# Nanobody variants against a Bacillaceae ABM domain-containing protein

The starting design is a 124-residue nanobody that sits across helices, a loop and a strand of an ABM domain-containing protein from Bacillaceae.

Target: MVVEHAMLIIKKELVEEFIKTINEAFPILSSSEGYLSHKLLRNKENPTQFILVVNWRNLEDHLDGFVGSAKFKKWDSILSRFYDSYPNVLHYTEVTYWV

Starting nanobody: EVQLVESGGGVVQPGRSLRLSCAASGFKLSTSVMHWVRQAPGKGLEWIGYINYAGFTQYNPSLKSLVTISRDDSTNTLYLQMNSLRAEDTAIYYCAKALGLFSIGVGLGVLEYWGKGTLVTVSS

Predicted starting complex, target first:
């Protein structure tokens, strides 16, 4: 499992419309092969910033399967006008500790 | 296995245009964020701009009227078009692949893989 962490910085005047629009767009993301789950987090200190967390089966399902697909082109066409800047995205694996 | 090879550098006269190429292997440009950076003799690195996975470009404000970044996904080749070249544009030009899908942020330290560079000399 790989965790996508996309930092979303949204134009101040468009934040409420963005929230509605991305919620309507999530079926495009969730229809991608290898998608497992997502959550959208809003920054409390700066409410124009969000983190989209997406769990993927593997990295290739995100990069090749979604970003490289027609589904991503539709996702981007719906959401890009809201971005103050394009999202910075990193990928993570969960760290588990035992004591 | 990630490799970046710049080409197209050389000596050009002031006022002319030049297109640099960056051949990429080991990954797809179309699902990456790619940057151009230059280093003038005896100077630090200067960020030129990027093209991301959506095809969106952003440029250093001081250069944006002089440069254009593009790519050809079928040949996996990144380009830098430079116009109205000046003596101060003399530099080694590098293409670089960002860590993850980083467009801009905490400086050039997020650039994971770099080419060896191509020298452009603007001289009469």
């Amino acid at each position: 499992m790989v965790v996508e962490h996309a930092m979303l910085i949204i134009k101040k005047e468009l934040v409420e419309e963005f929230i509605k629009t991305i919620n309507e767009a999530f079926p495009i993301l969730s229809s991608s092969e290898g998608y497992l789950s997502h959550k959208l987090l809003r920054n409390k200190e700066n409410p124009t910033q969000f983190i989209l967390v997406v769990n993927w089966r593997n990295l290739e399902d995100h990069l090749d399967g979604f970003v490289g697909s027609a589904k991503f082109k539709k996702w981007d066409s719906i959401l890009s006008r809201f971005y103050d800047s394009y999202p910075n995205v990193l990928h993570y694996t969960e760290v588990t500790y035992w004591v | 296995e990630v490799q970046l090879v710049e080409s197209g550098g050389g000596v050009v006269q002031p006022g002319r245009s030049l297109r640099l190429s960056c051949a990429a292997s080991g990954f797809k440009l179309s699902t990456s964020v790619m940057h151009w950076v230059r280093q003038a003799p005896g100077k630090g690195l200067e960020w030129i701009g990027y093209i991301n996975y959506a095809g969106f470009t952003q440029y250093n404000p001081s250069l944006k009227s002089l440069v254009t970044i593009s790519r050809d996904d079928s040949t996996n080749t990144l380009y830098l078009q430079m116009n109205s070249l000046r003596a101060e544009d003399t530099a080694i030009y590098y293409c670089a692949k960002a860590l993850g899908l980083f467009s801009i942020g905490v400086g050039l330290g997020v650039l994971e893989y770099w080419g060896k560079g191509t020298l452009v000399t603007v001289s009469s």

All structures and binding effects described here are predicted rather than measured. Numbering is sequential along each chain and follows no antibody scheme.

The nanobody uses all three of its binding loops, or CDRs. In CDR1, Thr31 rests against the target's helical Leu63 and Val67. In CDR2, Asn52, Tyr53, Ala54 and Phe56 surround target Tyr86, while Tyr53 also meets target Val67 and Phe72 and hydrogen-bonds to the Pro87 backbone. In CDR3, Leu99, Leu101 and Phe102 cover the target strand from Asn88 to Leu90, supported by backbone hydrogen bonds.

Each trial mutates the incumbent, the best design so far, and is compared with it.

## Trial 1: Phe56 to Thr, Leu101 to Phe

Q: What happens when CDR2 loses a ring and CDR3 gains one?

A: Predicted binding is much weaker, with no reliable bound structure. Phe56 normally contacts target Tyr86, while Leu101 fits against target Leu63 and Val89, where a ring may be too bulky. Either mutation could be responsible.

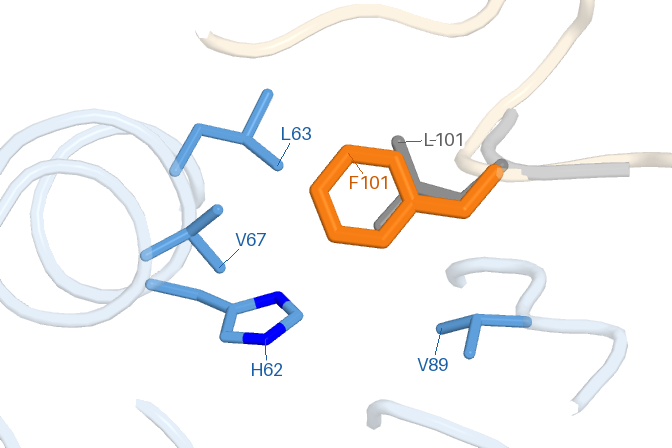
Leu101 to Phe near target Leu63, Val67 and Val89, with the old side chain gray, the new one orange and target residues blue. Dashes in these pictures mark polar contacts in a single prediction; a bond that most other predictions lack is treated as absent in the text.

## Trial 2: Gly100 to Pro, Phe102 to Trp

Q: How does a stiffer, bulkier CDR3 fare?

A: Its predicted affinity is far lower, and its placement is uncertain. Proline may distort the loop beside target Val89, or tryptophan may overfill Phe102's place against target Asn88 and Leu90.

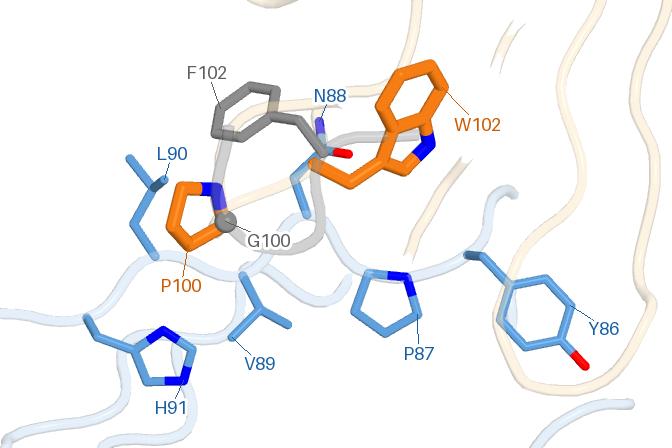
Gly100 to Pro and Phe102 to Trp, laid onto the incumbent's pose, near target Asn88, Val89 and Leu90.

## Trial 3: Phe56 to Ile, Leu99 to Ser

Q: What do smaller side chains do at these contacts?

A: Predicted binding is weaker. Ile56 still meets target Tyr86, but Ser99 only grazes target Leu90, which leucine covers. Lost hydrophobic contact is a plausible cause, though the mutations are not tested separately.

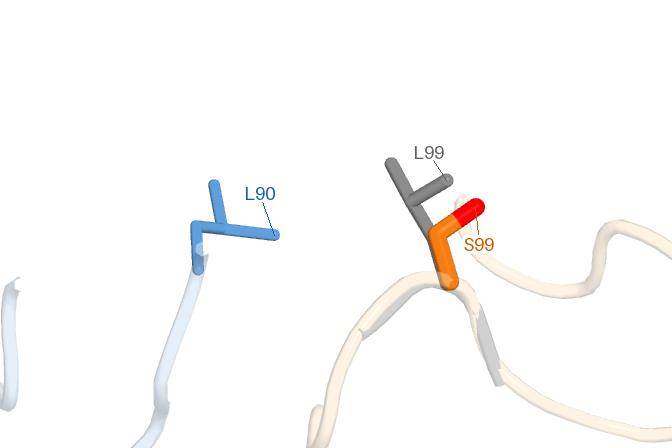
Leu99 to Ser beside target Leu90.

## Trial 4: Phe56 to His, Ser103 to Asn

Q: What comes of a polar ring in CDR2 and an amide in CDR3?

A: Predicted affinity is higher, and both mutations carry forward. His56 keeps the contact with target Tyr86. Asn103 retains serine's backbone hydrogen bond to target Asn88 and adds bonds to that residue and the target's Pro87 backbone. An amide both donates and accepts hydrogen bonds, which probably suits this site, although His56 may also contribute.

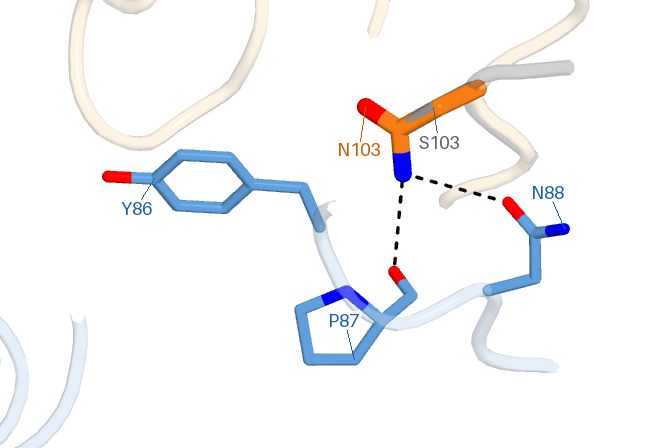
Ser103 to Asn beside target Tyr86, Pro87 and Asn88.

## Trial 5: Lys28 to Asp, Asn52 to Arg

Q: What follows from reversing a CDR1 charge and adding one in CDR2?

A: Predicted binding is far weaker, and no dependable pose emerges. Both original residues touch the target only lightly. Asp28 might repel target Asp64, and the long arginine might crowd target Tyr86.

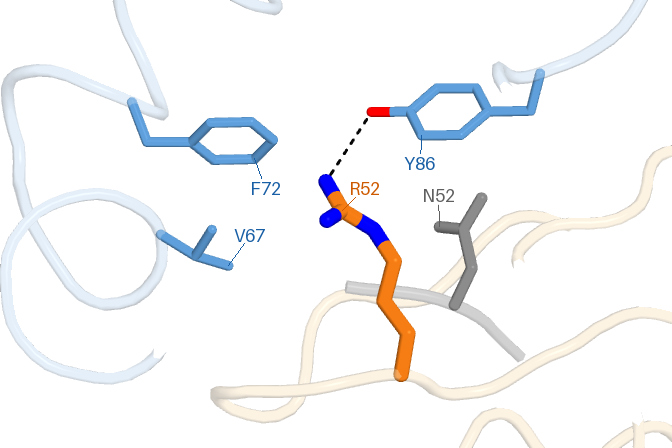
Asn52 to Arg near target Val67, Phe72 and Tyr86.

## Trial 6: Tyr53 to Asn, Phe102 to Val

Q: What if both of these aromatic rings are removed?

A: Predicted affinity is much lower, and the nanobody cannot be placed reliably. Asparagine probably cannot span target Val67, Phe72 and Tyr86 as tyrosine does, and valine offers less surface to target Asn88 and Leu90.

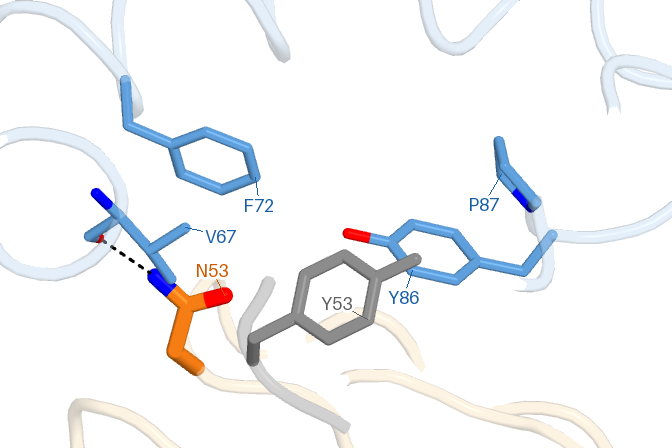
Tyr53 to Asn near target Val67, Phe72, Tyr86 and Pro87.

## Trial 7: His56 to Tyr, Phe102 to Asn

Q: How does a larger CDR2 ring combine with a polar CDR3 residue?

A: The pair gives weaker predicted binding. Tyr56 stays against target Tyr86, but Asn102 leaves target Leu90, as does Leu99. Hydrogen bonds from Tyr53 to target Pro87 and from Asn103 to target Asn88 also disappear. Position 102 may need a hydrophobic side chain to seat the loop.

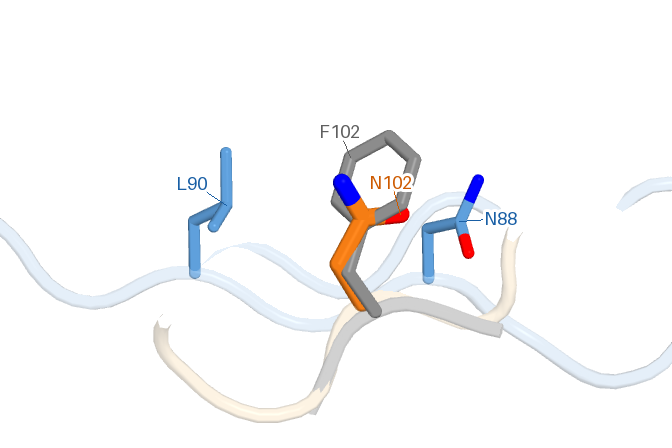
Phe102 to Asn beside target Asn88 and Leu90.

## Trial 8: Thr31 to His, His56 to Ile

Q: What happens when histidine enters CDR1 and leaves CDR2?

A: Predicted affinity is far lower. His31 trades contact with target Val67 for a hydrogen bond to target Asp64. Ile56 still meets target Tyr86, but Tyr53 and Ala54 lose it, and Leu101 loses target Leu63. The new bond seems to come with a poorer overall fit.

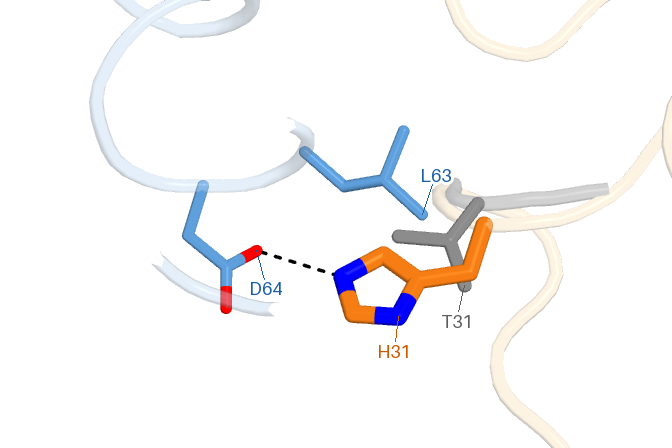
Thr31 to His near target Leu63 and Asp64, with the old binder laid onto the new pose.

## Trial 9: Tyr50 to Phe

Q: What does removing a CDR2 hydroxyl do?

A: It makes predicted binding weaker. Position 50 no longer brushes target Tyr86, Tyr53 loses that residue too, and Asn103 loses a hydrogen bond to target Asn88. The hydroxyl may help position its neighbours.

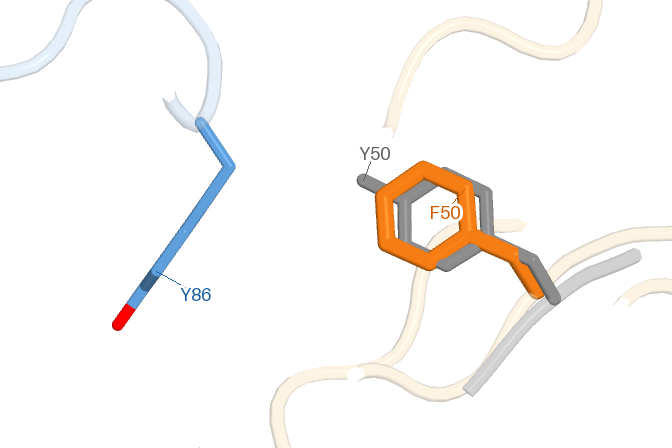
Tyr50 to Phe near target Tyr86.

## Trial 10: Leu99 to Ile, Phe102 to Leu

Q: How do different hydrophobic shapes fare along the target strand?

A: Predicted binding is stronger, making this the incumbent. Leu102 keeps phenylalanine's contacts with target Asn88 and Leu90, while Ile99 only skims Leu90. The contacts do not explain the gain, and neither mutation can be credited alone.

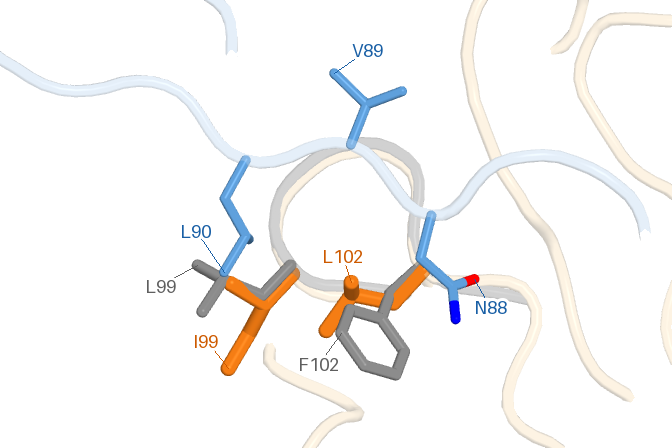
Leu99 to Ile and Phe102 to Leu along target Asn88, Val89 and Leu90.

## Trial 11: Gly105 to Pro

Q: What does proline do at this point in CDR3?

A: Predicted affinity is higher, so Pro105 stays. Neither glycine nor proline makes lasting contact with the target here. Proline restricts the backbone and may hold the loop nearer its bound shape.

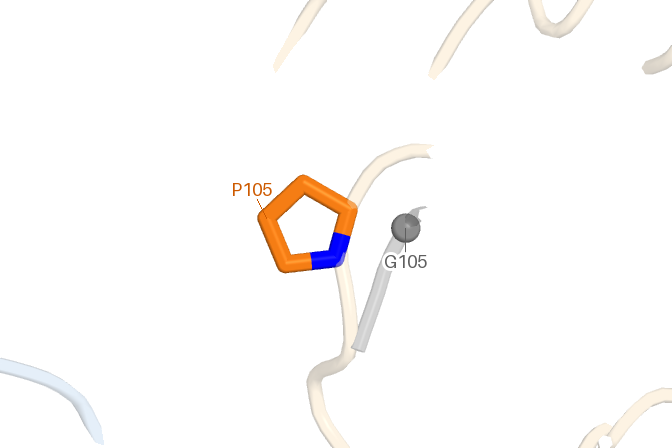
Gly105 to Pro, with no target residue close enough to draw.

## Trial 12: Ser30 to Trp, Thr31 to Met

Q: What is the effect of larger CDR1 side chains?

A: The result is lower predicted affinity. Trp30 reaches target Gly68, and Met31 lies against target Leu63 and Asp64, but neither keeps its predecessor's contact with target Val67. Smaller residues may fit this helix better.

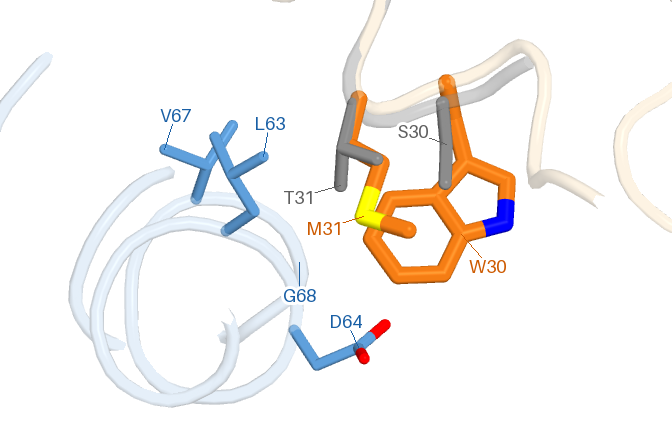
Ser30 to Trp and Thr31 to Met near target Leu63, Asp64, Val67 and Gly68.

## Trial 13: Lys28 to Ala

Q: What if this peripheral CDR1 lysine is trimmed?

A: Predicted binding is weaker. The glancing contact with target Asp64 disappears. Opposite charges attract even without close packing, which may explain the preference for lysine.

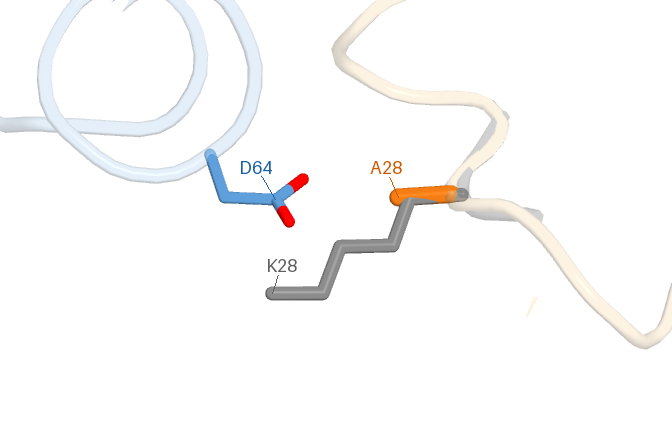
Lys28 to Ala near target Asp64.

## Trial 14: Leu102 to Pro, Asn103 to Gln

Q: How does CDR3 respond to proline beside a longer amide?

A: Predicted affinity is much lower, leaving no trustworthy pose. Proline may bend the loop away from target Leu90, and glutamine may be too long to reproduce asparagine's bonds to target Pro87 and Asn88.

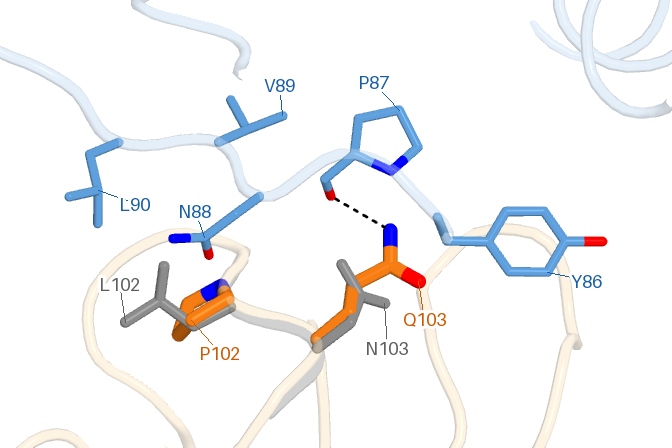
Leu102 to Pro and Asn103 to Gln along target Tyr86 through Leu90.

## Trial 15: Ser30 to Phe, Asn52 to Glu

Q: What do a CDR1 ring and a CDR2 acid bring?

A: They bring far weaker predicted binding. Phe30 meets target Gly68, Glu52 presses against target Tyr86, and His56 and Asn103 gain hydrogen bonds. However, Thr31 loses target Val67 and Tyr53 loses its bond to target Pro87, which may matter more.

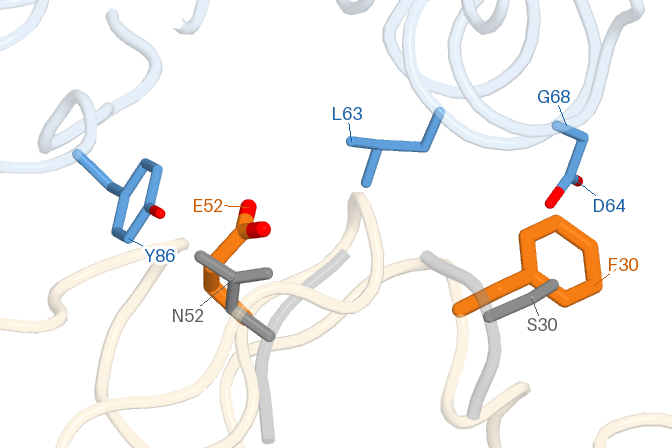
Ser30 to Phe and Asn52 to Glu near target Gly68 and Tyr86.

## Trial 16: Ala54 to His

Q: What happens when this small CDR2 residue grows?

A: Predicted affinity is far lower. His54 keeps alanine's contacts with target Phe72 and Tyr86 and adds a hydrogen bond to target Asp76, but Tyr53 loses contact with Tyr86. The larger side chain seems to displace its neighbour.

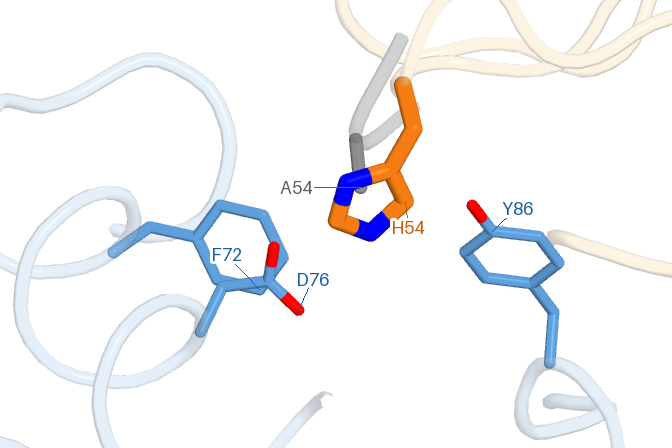
Ala54 to His beside target Phe72, Asp76 and Tyr86.

## Trial 17: Tyr53 to His

Q: How does a smaller ring compare at this CDR2 position?

A: Predicted binding is much weaker. His53 still touches target Val67, Phe72 and Tyr86 but lacks the hydrogen bond to the Pro87 backbone. This suggests that tyrosine's reach and hydroxyl matter.

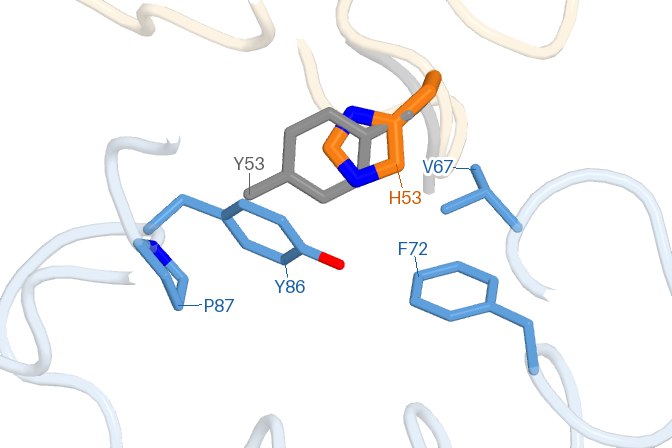
Tyr53 to His near target Val67, Phe72, Tyr86 and Pro87.

## Trial 18: Leu102 to Pro, Ile104 to Phe

Q: What if proline at 102 accompanies a new CDR3 ring?

A: Predicted affinity is far lower, and the bound arrangement is unresolved. Ile104 only grazes target Asn88, whereas Leu102 rests on it and on Leu90. Proline, shared with trial 14, is the likelier cause but is never tested alone.

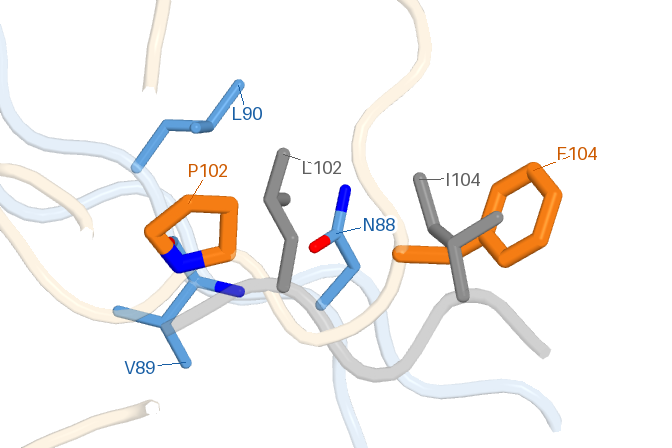
Leu102 to Pro and Ile104 to Phe near target Asn88, Val89 and Leu90.

## Trial 19: Leu29 to Ile, Val106 to Gly

Q: What comes of reshaping a CDR1 side chain and removing one in CDR3?

A: Predicted binding is stronger, and both mutations are kept. Neither position touches the target consistently, before or after, so the contacts offer no explanation.

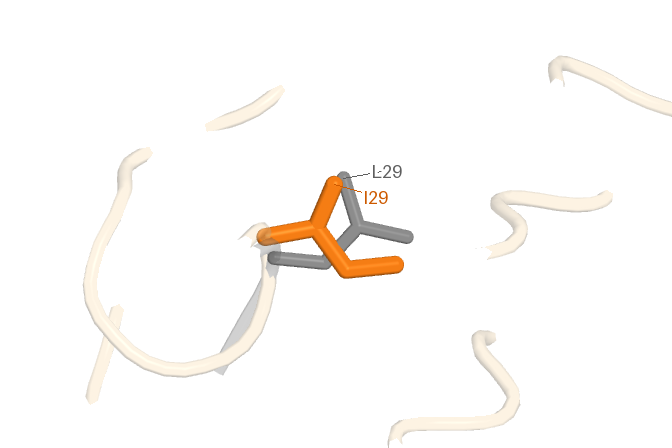
Leu29 to Ile, with no target residue close enough to draw.

## The final design

The trial 19 variant is the best overall, with a confidently modelled interface and far higher predicted affinity than the start. It carries Leu29 to Ile, Phe56 to His, Leu99 to Ile, Phe102 to Leu, Ser103 to Asn, Gly105 to Pro and Val106 to Gly.

Final nanobody: EVQLVESGGGVVQPGRSLRLSCAASGFKISTSVMHWVRQAPGKGLEWIGYINYAGHTQYNPSLKSLVTISRDDSTNTLYLQMNSLRAEDTAIYYCAKAIGLLNIPGGLGVLEYWGKGTLVTVSS

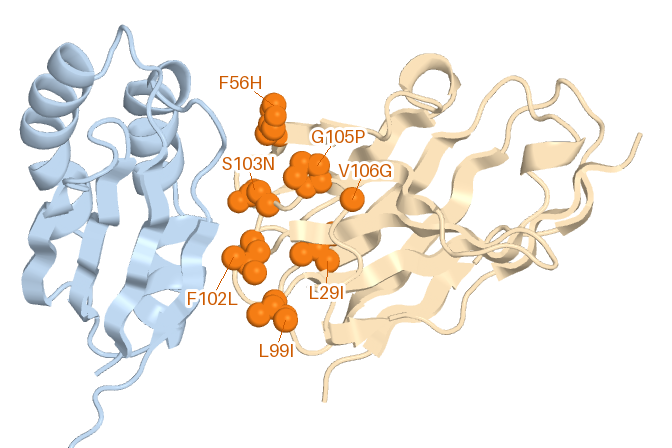
The final complex, with the target pale blue, the binder pale orange and side chains that differ from the start as orange spheres.

## What this target wants from a binder

Around target Phe72, Tyr86 and Pro87, the predictions favor a hydrogen-bonding tyrosine at binder position 53, a small alanine at 54 and a supporting Tyr50, with histidine accepted at 56. Along the target strand, they favor Leu101 pairing backbones with target Val89, a hydrophobic residue such as leucine at 102, and asparagine's amide at 103, with proline nearby at 105. Beside the target helix, they favor compact Ser30 and Thr31, and Lys28 near target Asp64.

The predictions disfavor variants with proline at 100 or 102, a polar residue at 99 or 102, or extra bulk at 30, 31, 52 or 54, though most of these come in paired mutations. New hydrogen bonds to target Asp64 or Asp76 do not raise predicted affinity when Tyr53 loses its contacts with the target loop in exchange.